# Mutating a minibinder against a STAS domain-containing protein

The binder in this study covered a surface of helices and neighbouring loops on a STAS domain-containing protein from Planctomycetia. That surface mixed nonpolar side chains with polar and acidic ones.

Target sequence: MLNVQTVGSVNVIKVRSALQDECLANARKTVQDCLDKRRFWLILNLHDCPLINSQGLEFIVDSQQDCLARGGRLVVAEPQPLTSEILGVTGIDEQVAVYRDMRGALSDFAR

Starting minibinder, 71 residues: MKLTEEEVKFILAALNPGGAKSPKGKKLFELLKKYGRNIEVKEDEEAEKIFEKMSDEQLEKLMKKIEEIQQ

In silico complex, binder last:
Amino acid sequence: MLNVQTVGSVNVIKVRSALQDECLANARKTVQDCLDKRRFWLILNLHDCPLINSQGLEFIVDSQQDCLARGGRLVVAEPQPLTSEILGVTGIDEQVAVYRDMRGALSDFAR
Amino acid sequence: MKLTEEEVKFILAALNPGGAKSPKGKKLFELLKKYGRNIEVKEDEEAEKIFEKMSDEQLEKLMKKIEEIQQ
Repeated sequence: MLNVQTVGSVNVIKVRSALQDECLANARKTVQDCLDKRRFWLILNLHDCPLINSQGLEFIVDSQQDCLARGGRLVVAEPQPLTSEILGVTGIDEQVAVYRDMRGALSDFAR
Repeated sequence: MKLTEEEVKFILAALNPGGAKSPKGKKLFELLKKYGRNIEVKEDEEAEKIFEKMSDEQLEKLMKKIEEIQQ
């Protein structure tokens, strides 16, 4: 389950189930739709995303690279504790900025 | 960080297609499912070799760590 909300220049993609299988397929399509509409400033909000698999991690890295290639970027907001540990241990949080809350994430784009 | 790189690999393997075919992968998946309400797993990919190297003690320790992280 995915929800997209626009906040100024930023699209917020809220993931509301585990980032795998059908939810992941929908997330990939959602990012592509954003890019097709020239929306290159993305927040992936994981507050309601309980788990992430290897393909979900790959999706995060790939989506950030796609945004960067177009002059934007993707950041992650509000990962649950287990997801936050995984992002840290895998080193993905060195490639993709991760924020504890939406205020931090939105502030990243105001800079 | 509370989790090691090896422990993260076990978690990811349990969540990949086929990971729940292993008895240890199934135990870990069932714990993870407790926290991830809408999890569905496809049956058609194998992760058995990853769990062949996992000891029962490693499994129990990892499950305890996950519970502590998710408090």

All structures and binding effects described here were computational estimates that still await experimental testing. Each round mutated the incumbent, meaning the best design so far. Residues belong to the binder unless identified as the target's.

## Round 1: Leu32→Phe/Val41→Pro

Leu32→Phe/Val41→Pro yielded a binder predicted to grip the target far more firmly than the starting design, which could not be placed reliably. Phe32, in helix 2, rested against target Leu51, a suitable nonpolar partner for an aromatic ring. Pro41 made no lasting contact but may have stiffened its loop. Both mutations were carried forward.

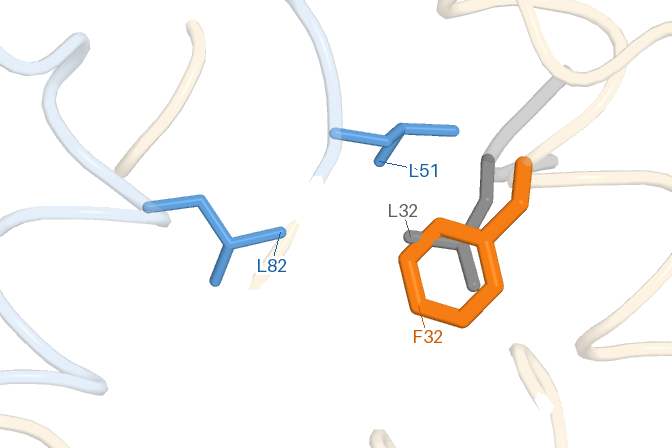
Leu32→Phe near target Leu51 and Leu82, with the old side chain gray, the new one orange and target residues blue. Throughout, dashed lines are the polar contacts of just the one model drawn; the description keeps to bonds found in a majority of the models.

## Round 2: Leu12→Ile

Leu12→Ile amounted to a large loss for predicted binding. Leu12, in helix 1, had lain against target Leu57, whereas the variant had no dependable binding geometry. Isoleucine branches closer to the backbone, which may have suited both the helix and this surface poorly. Leu12 stayed.

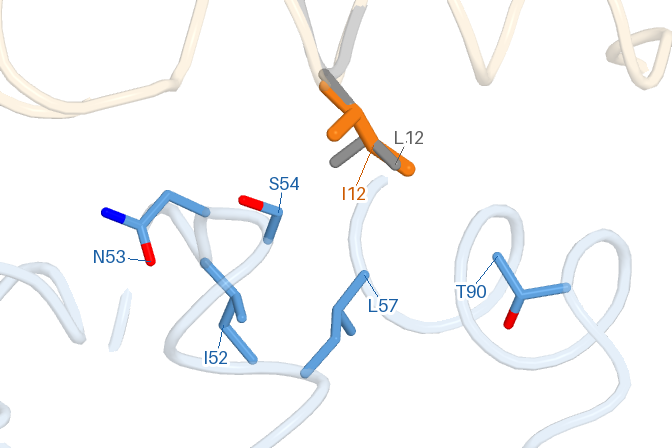
Leu12→Ile among target Ile52, Asn53, Ser54, Leu57 and Thr90.

## Round 3: Leu12→Ile/Phe32→Leu

With Leu12→Ile/Phe32→Leu, the binder was computed to underperform the incumbent by a wide margin. Ile12 met target Ser54 and Leu57, and Leu32 still reached target Leu51. Ile39 lost its contact with target Asp21, although Lys42 gained a salt bridge there and other contacts appeared. The contacts alone did not explain the loss, and the pair was discarded.

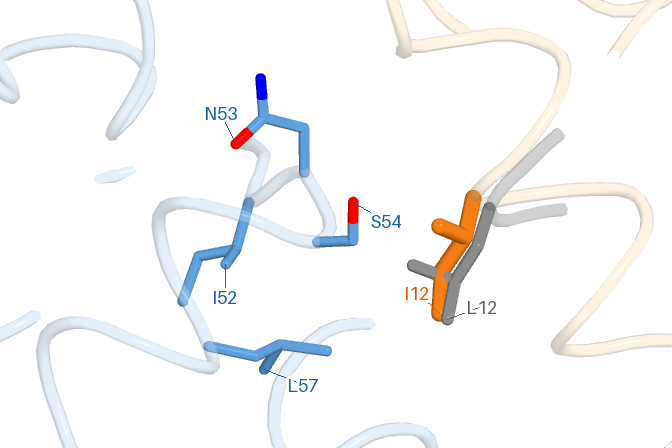
Leu12→Ile beside target Ile52, Asn53, Ser54 and Leu57.

## Round 4: Leu12→Val/Arg37→Tyr

For the Leu12→Val/Arg37→Tyr variant, predicted affinity fell steeply. The shorter Val12 touched target Ser54 instead of Leu57, while Tyr37, in a loop, kept arginine's contact with target Leu51 and added target Gln20. Lost nonpolar packing at position 12 was a plausible cause, though not an isolated one. Neither mutation was kept.

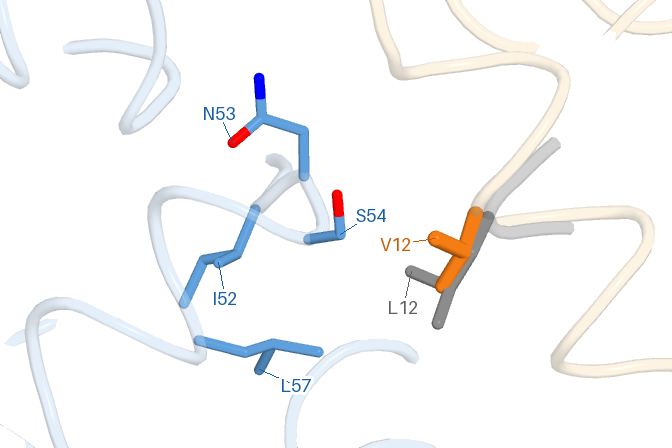
Leu12→Val beside target Ile52, Asn53, Ser54 and Leu57.

## Round 5: Asn16→Asp/Tyr35→Phe

Asn16→Asp/Tyr35→Phe was predicted to bind more tightly than the incumbent. Asn16, in helix 1, had only grazed target Asn53 and Ser54; Asp16 hydrogen-bonded to that serine's backbone and side chain, as befits a strong acceptor. In helix 2, Tyr35 had skimmed target Pro50 and Leu51, whereas Phe35, lacking the hydroxyl, settled onto the leucine. Either could have supplied the gain, and both entered the incumbent.

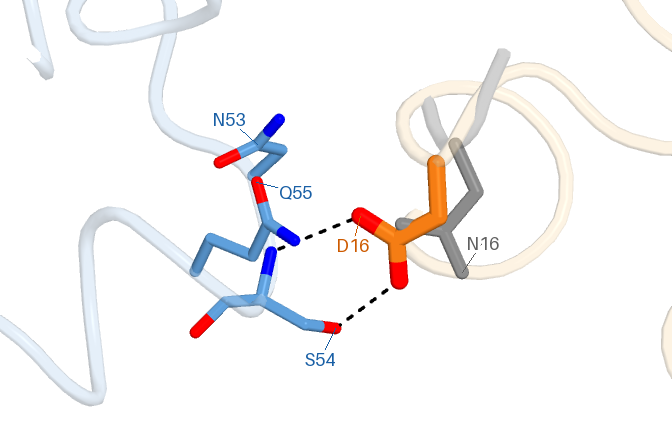
Asn16→Asp near target Asn53, Ser54 and Gln55.

## Round 6: Pro17→Ser

Relative to the incumbent, Pro17→Ser made the modelled interaction stronger. Neither residue held a contact with the target, so the effect was presumably indirect. Proline lacks a backbone amide hydrogen, and replacing it may have relaxed helix 1 beside Asp16. Ser17 was carried forward.

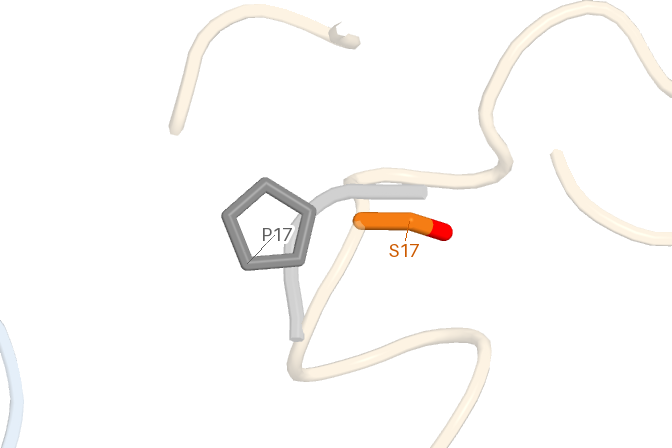
Pro17→Ser, with no target residue near enough to be drawn.

## Round 7: Leu31→Ala

Leu31→Ala yielded a binder expected to grip about as firmly as the incumbent. This helix 2 position engaged the target with neither side chain, and losing a hydrogen bond from Gln70 to the backbone of target Leu82 carried no evident cost. The incumbent stood.

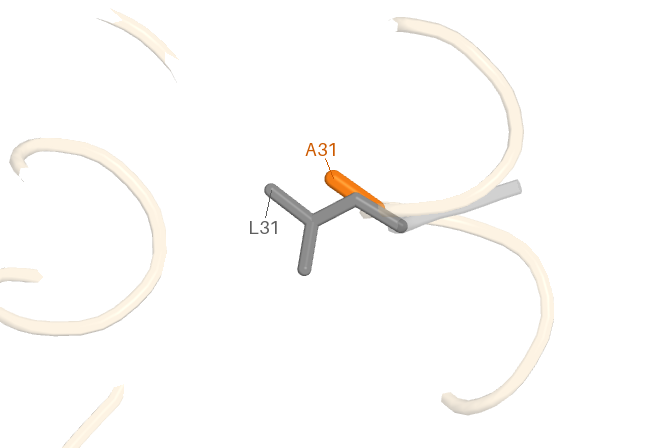
Leu31→Ala, with no target residue within drawing range.

## Round 8: Phe32→Leu/Phe51→Leu

Phe32→Leu/Phe51→Leu was essentially neutral for predicted binding. Leu32 only brushed target Leu51 and Leu82, and binder position 51, in helix 3, had no stable contact before or after. Asp16 and Phe35 lost packing, perhaps offset by Ile39 settling against target Gln20 and Leu51. The pair was not adopted.

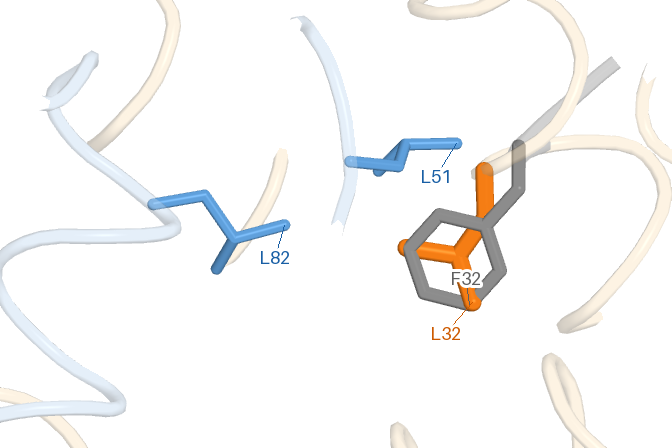
Phe32→Leu near target Leu51 and Leu82.

## Round 9: Arg37→His/Ile69→Leu

With Arg37→His/Ile69→Leu, the binder was computed to perform like the incumbent. His37 preserved arginine's packing and its hydrogen bond to target Gln20, but not its salt bridge to target Asp21. Leu69, in helix 4, still covered target Pro81 and Leu82 and also reached target Glu85. Both replacements apparently did much the same job as the originals, which were retained.

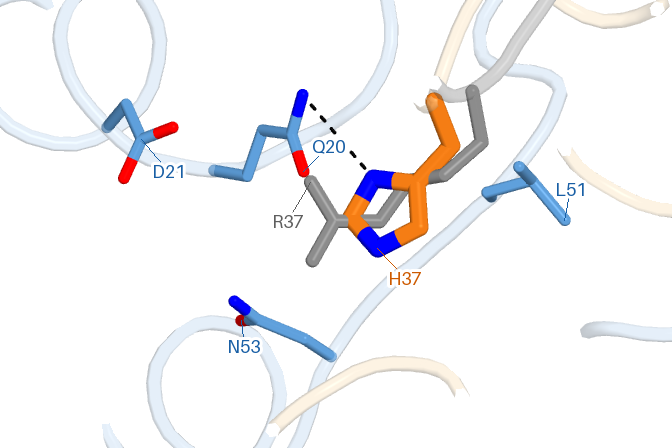
Arg37→His among target Gln20, Asp21, Leu51 and Asn53.

## Round 10: Phe32→Leu

For Phe32→Leu alone, predicted affinity dropped sharply. The ring's packing against target Leu51 gave way to glancing contacts with target Leu51 and Leu82, suggesting that leucine filled the space less well. The same mutation had been tolerated alongside Phe51→Leu, however, so its cost seemed to depend on the rest of the binder. Phe32 stayed.

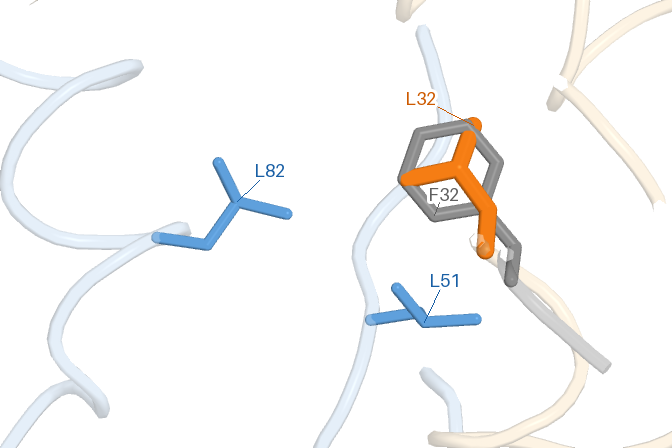
Phe32→Leu beside target Leu51 and Leu82.

## Round 11: Ile39→Ala/Ile69→Val

Ile39→Ala/Ile69→Val was predicted to bind far more loosely than the incumbent. Loop residue Ile39 had lightly touched target Gln20 and Asp21, and Ile69 had covered target Pro81 and Leu82. With both shortened, no reliable placement emerged, possibly because too much nonpolar bulk was gone. The pair was rejected.

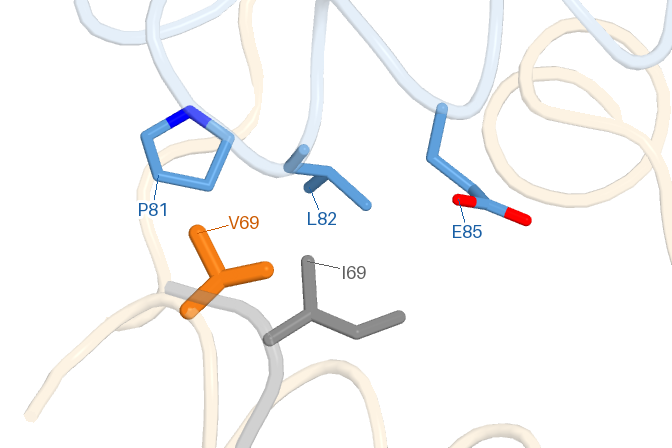
Ile69→Val, overlaid on the earlier design's pose, near target Pro81, Leu82 and Glu85.

## Round 12: Leu3→Tyr

Relative to the incumbent, Leu3→Tyr weakened the modelled interaction. Leu3, in the N-terminal loop, had lain against target Glu85 and hydrogen-bonded to it through the binder backbone. Tyr3 added contact with target Leu82 but lost that bond, and Gln70 lost its bond to the same leucine's backbone. The larger ring may have displaced the loop. Leu3 was kept.

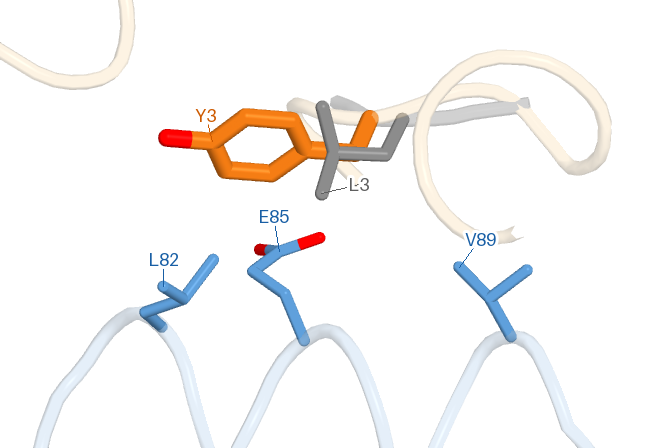
Leu3→Tyr near target Leu82, Glu85 and Val89.

## Round 13: Leu12→Thr/Arg37→Ile

Leu12→Thr/Arg37→Ile yielded a binder expected to grip less firmly. Leu12 had packed against target Asn53 and Leu57, but Thr12 scarcely reached target Ser54 and Leu57. Ile37 met target Ala18 and Leu51 yet could not reproduce arginine's polar bonds to target Gln20 and Asp21. Either loss might have mattered, and the incumbent remained.

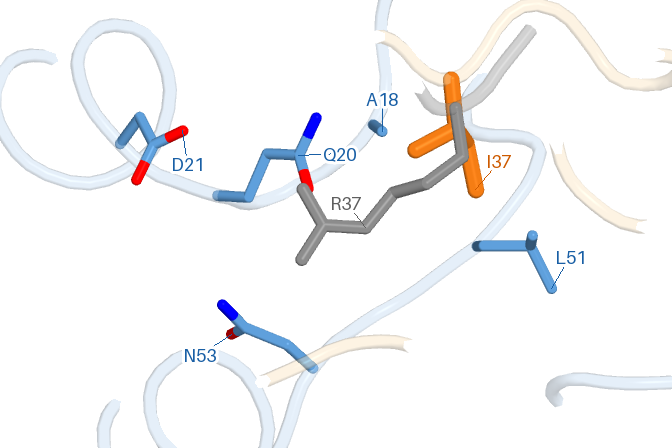
Arg37→Ile among target Ala18, Gln20, Asp21, Leu51 and Asn53.

## Round 14: Gln70→Lys

Gln70→Lys made little difference to predicted binding. Gln70, in helix 4, had hydrogen-bonded to target Gln80 and the backbones of target Pro50 and Leu82. Lys70 instead leaned on target Leu82, while Lys2 gained packing against target Glu85. Those hydrogen bonds thus appeared replaceable, but the mutation was not adopted.

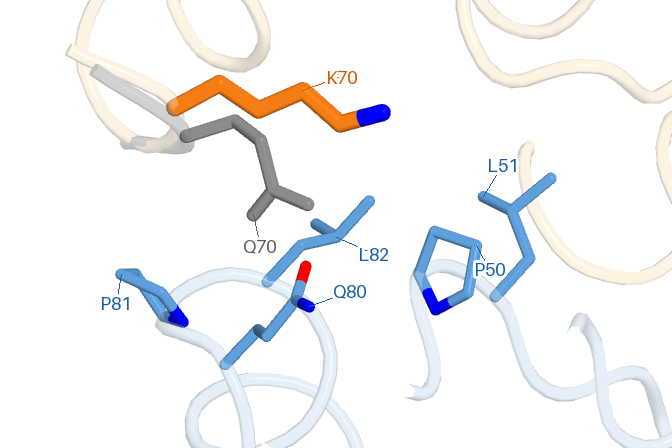
Gln70→Lys among target Pro50, Leu51, Gln80, Pro81 and Leu82.

## Round 15: Asp16→Glu

With Asp16→Glu, the binder was computed to underperform the incumbent. The hydrogen bonds to target Ser54 disappeared, leaving marginal contact with target Ser54 and Gln55. Since the charge was unchanged, the extra methylene probably put the carboxylate out of position. Asp16 stayed.

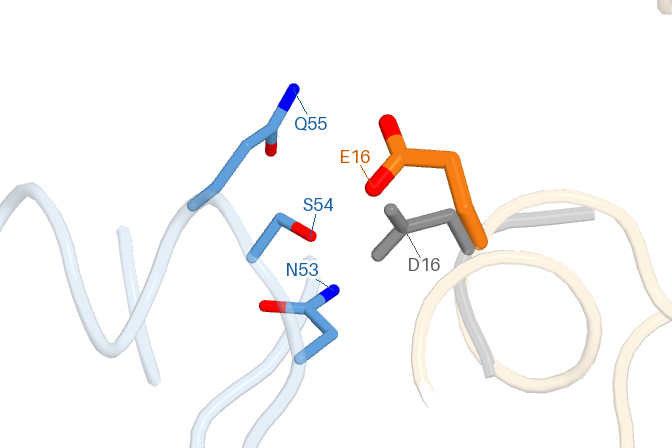
Asp16→Glu near target Asn53, Ser54 and Gln55.

## Round 16: Leu15→Phe/Gln70→Glu

For the Leu15→Phe/Gln70→Glu variant, predicted affinity fell. Phe15, in helix 1, kept leucine's contacts with target Leu51 and Asn53, while Glu70 lost glutamine's hydrogen bonds. Arg37 gained bonds to target Pro50 and Gln80, but Asp16, Phe32 and Phe35 all lost packing. Another ring may have crowded target Leu51, although Glu70 could also have contributed. Neither mutation was kept.

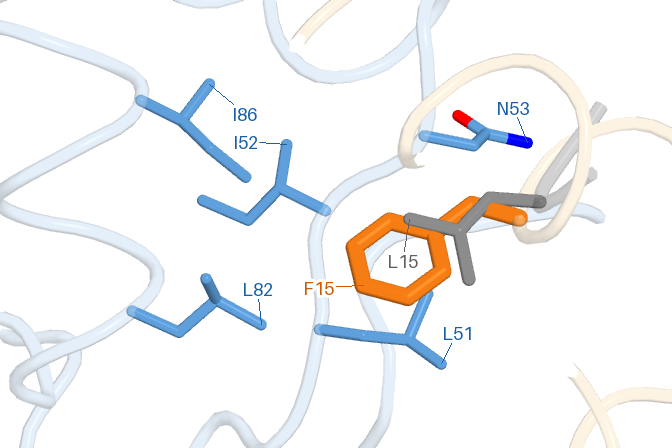
Leu15→Phe among target Leu51, Ile52, Asn53, Leu82 and Ile86.

## Round 17: Asp16→Leu/Ile69→Arg

Asp16→Leu/Ile69→Arg was predicted to bind much more loosely, and the variant could not be positioned with confidence. Leucine could not replace aspartate's hydrogen bonds to target Ser54, and arginine brought charge to a position that had faced nonpolar target Pro81 and Leu82. Either mismatch may have sufficed, and both mutations were discarded.

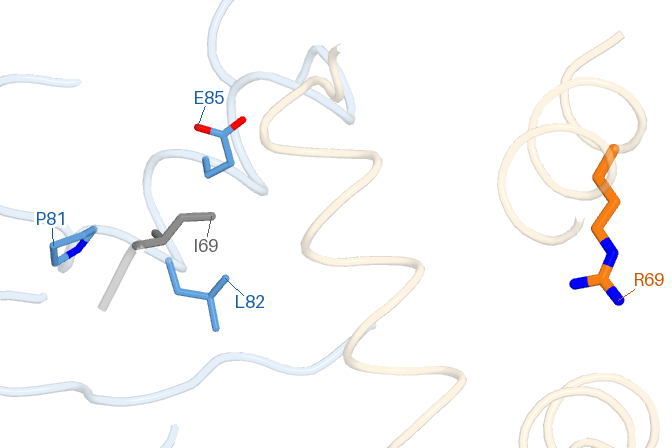
Ile69→Arg, overlaid on the earlier design's pose, near target Pro81, Leu82 and Glu85.

## The final design and the target's preferences

The best design was the incumbent from round 6, carrying Asn16→Asp/Pro17→Ser/Leu32→Phe/Tyr35→Phe/Val41→Pro. It had a confidently modelled interface and was predicted to bind far better than the start.

Final sequence: MKLTEEEVKFILAALDSGGAKSPKGKKLFELFKKFGRNIEPKEDEEAEKIFEKMSDEQLEKLMKKIEEIQQ

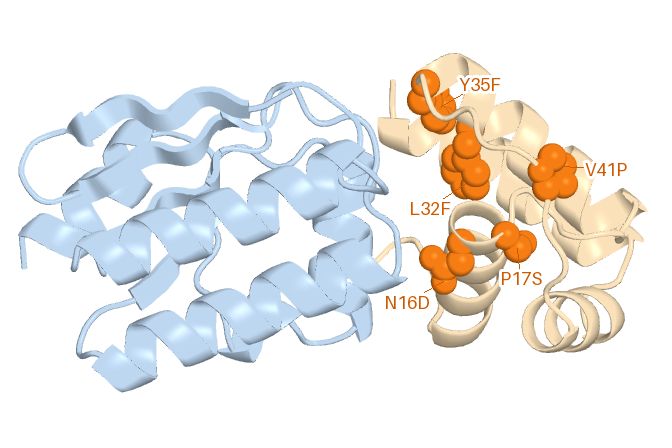
The final complex, with the target pale blue, the binder pale orange and side chains that differ from the start as orange spheres.

The predictions favored a nonpolar cluster of Leu15, Phe32 and Phe35 around target Leu51, with Leu12 against target Leu57 and isoleucine or leucine at position 69 over target Pro81 and Leu82. Among polar contacts, they favored the short carboxylate of Asp16 at target Ser54, a hydrogen-bonding side chain at position 37 facing target Gln20, and the backbone of Leu3 at target Glu85. Away from the interface, serine was preferred to proline at position 17, while Ala31 was tolerated, as was Lys70 at the interface.

The predictions argued against isoleucine at position 12, glutamate at 16, tyrosine at 3 and, in most settings, leucine at 32. Valine or threonine at 12, phenylalanine at 15, and smaller or charged residues at 69 also looked unfavorable, although these were tested only in pairs.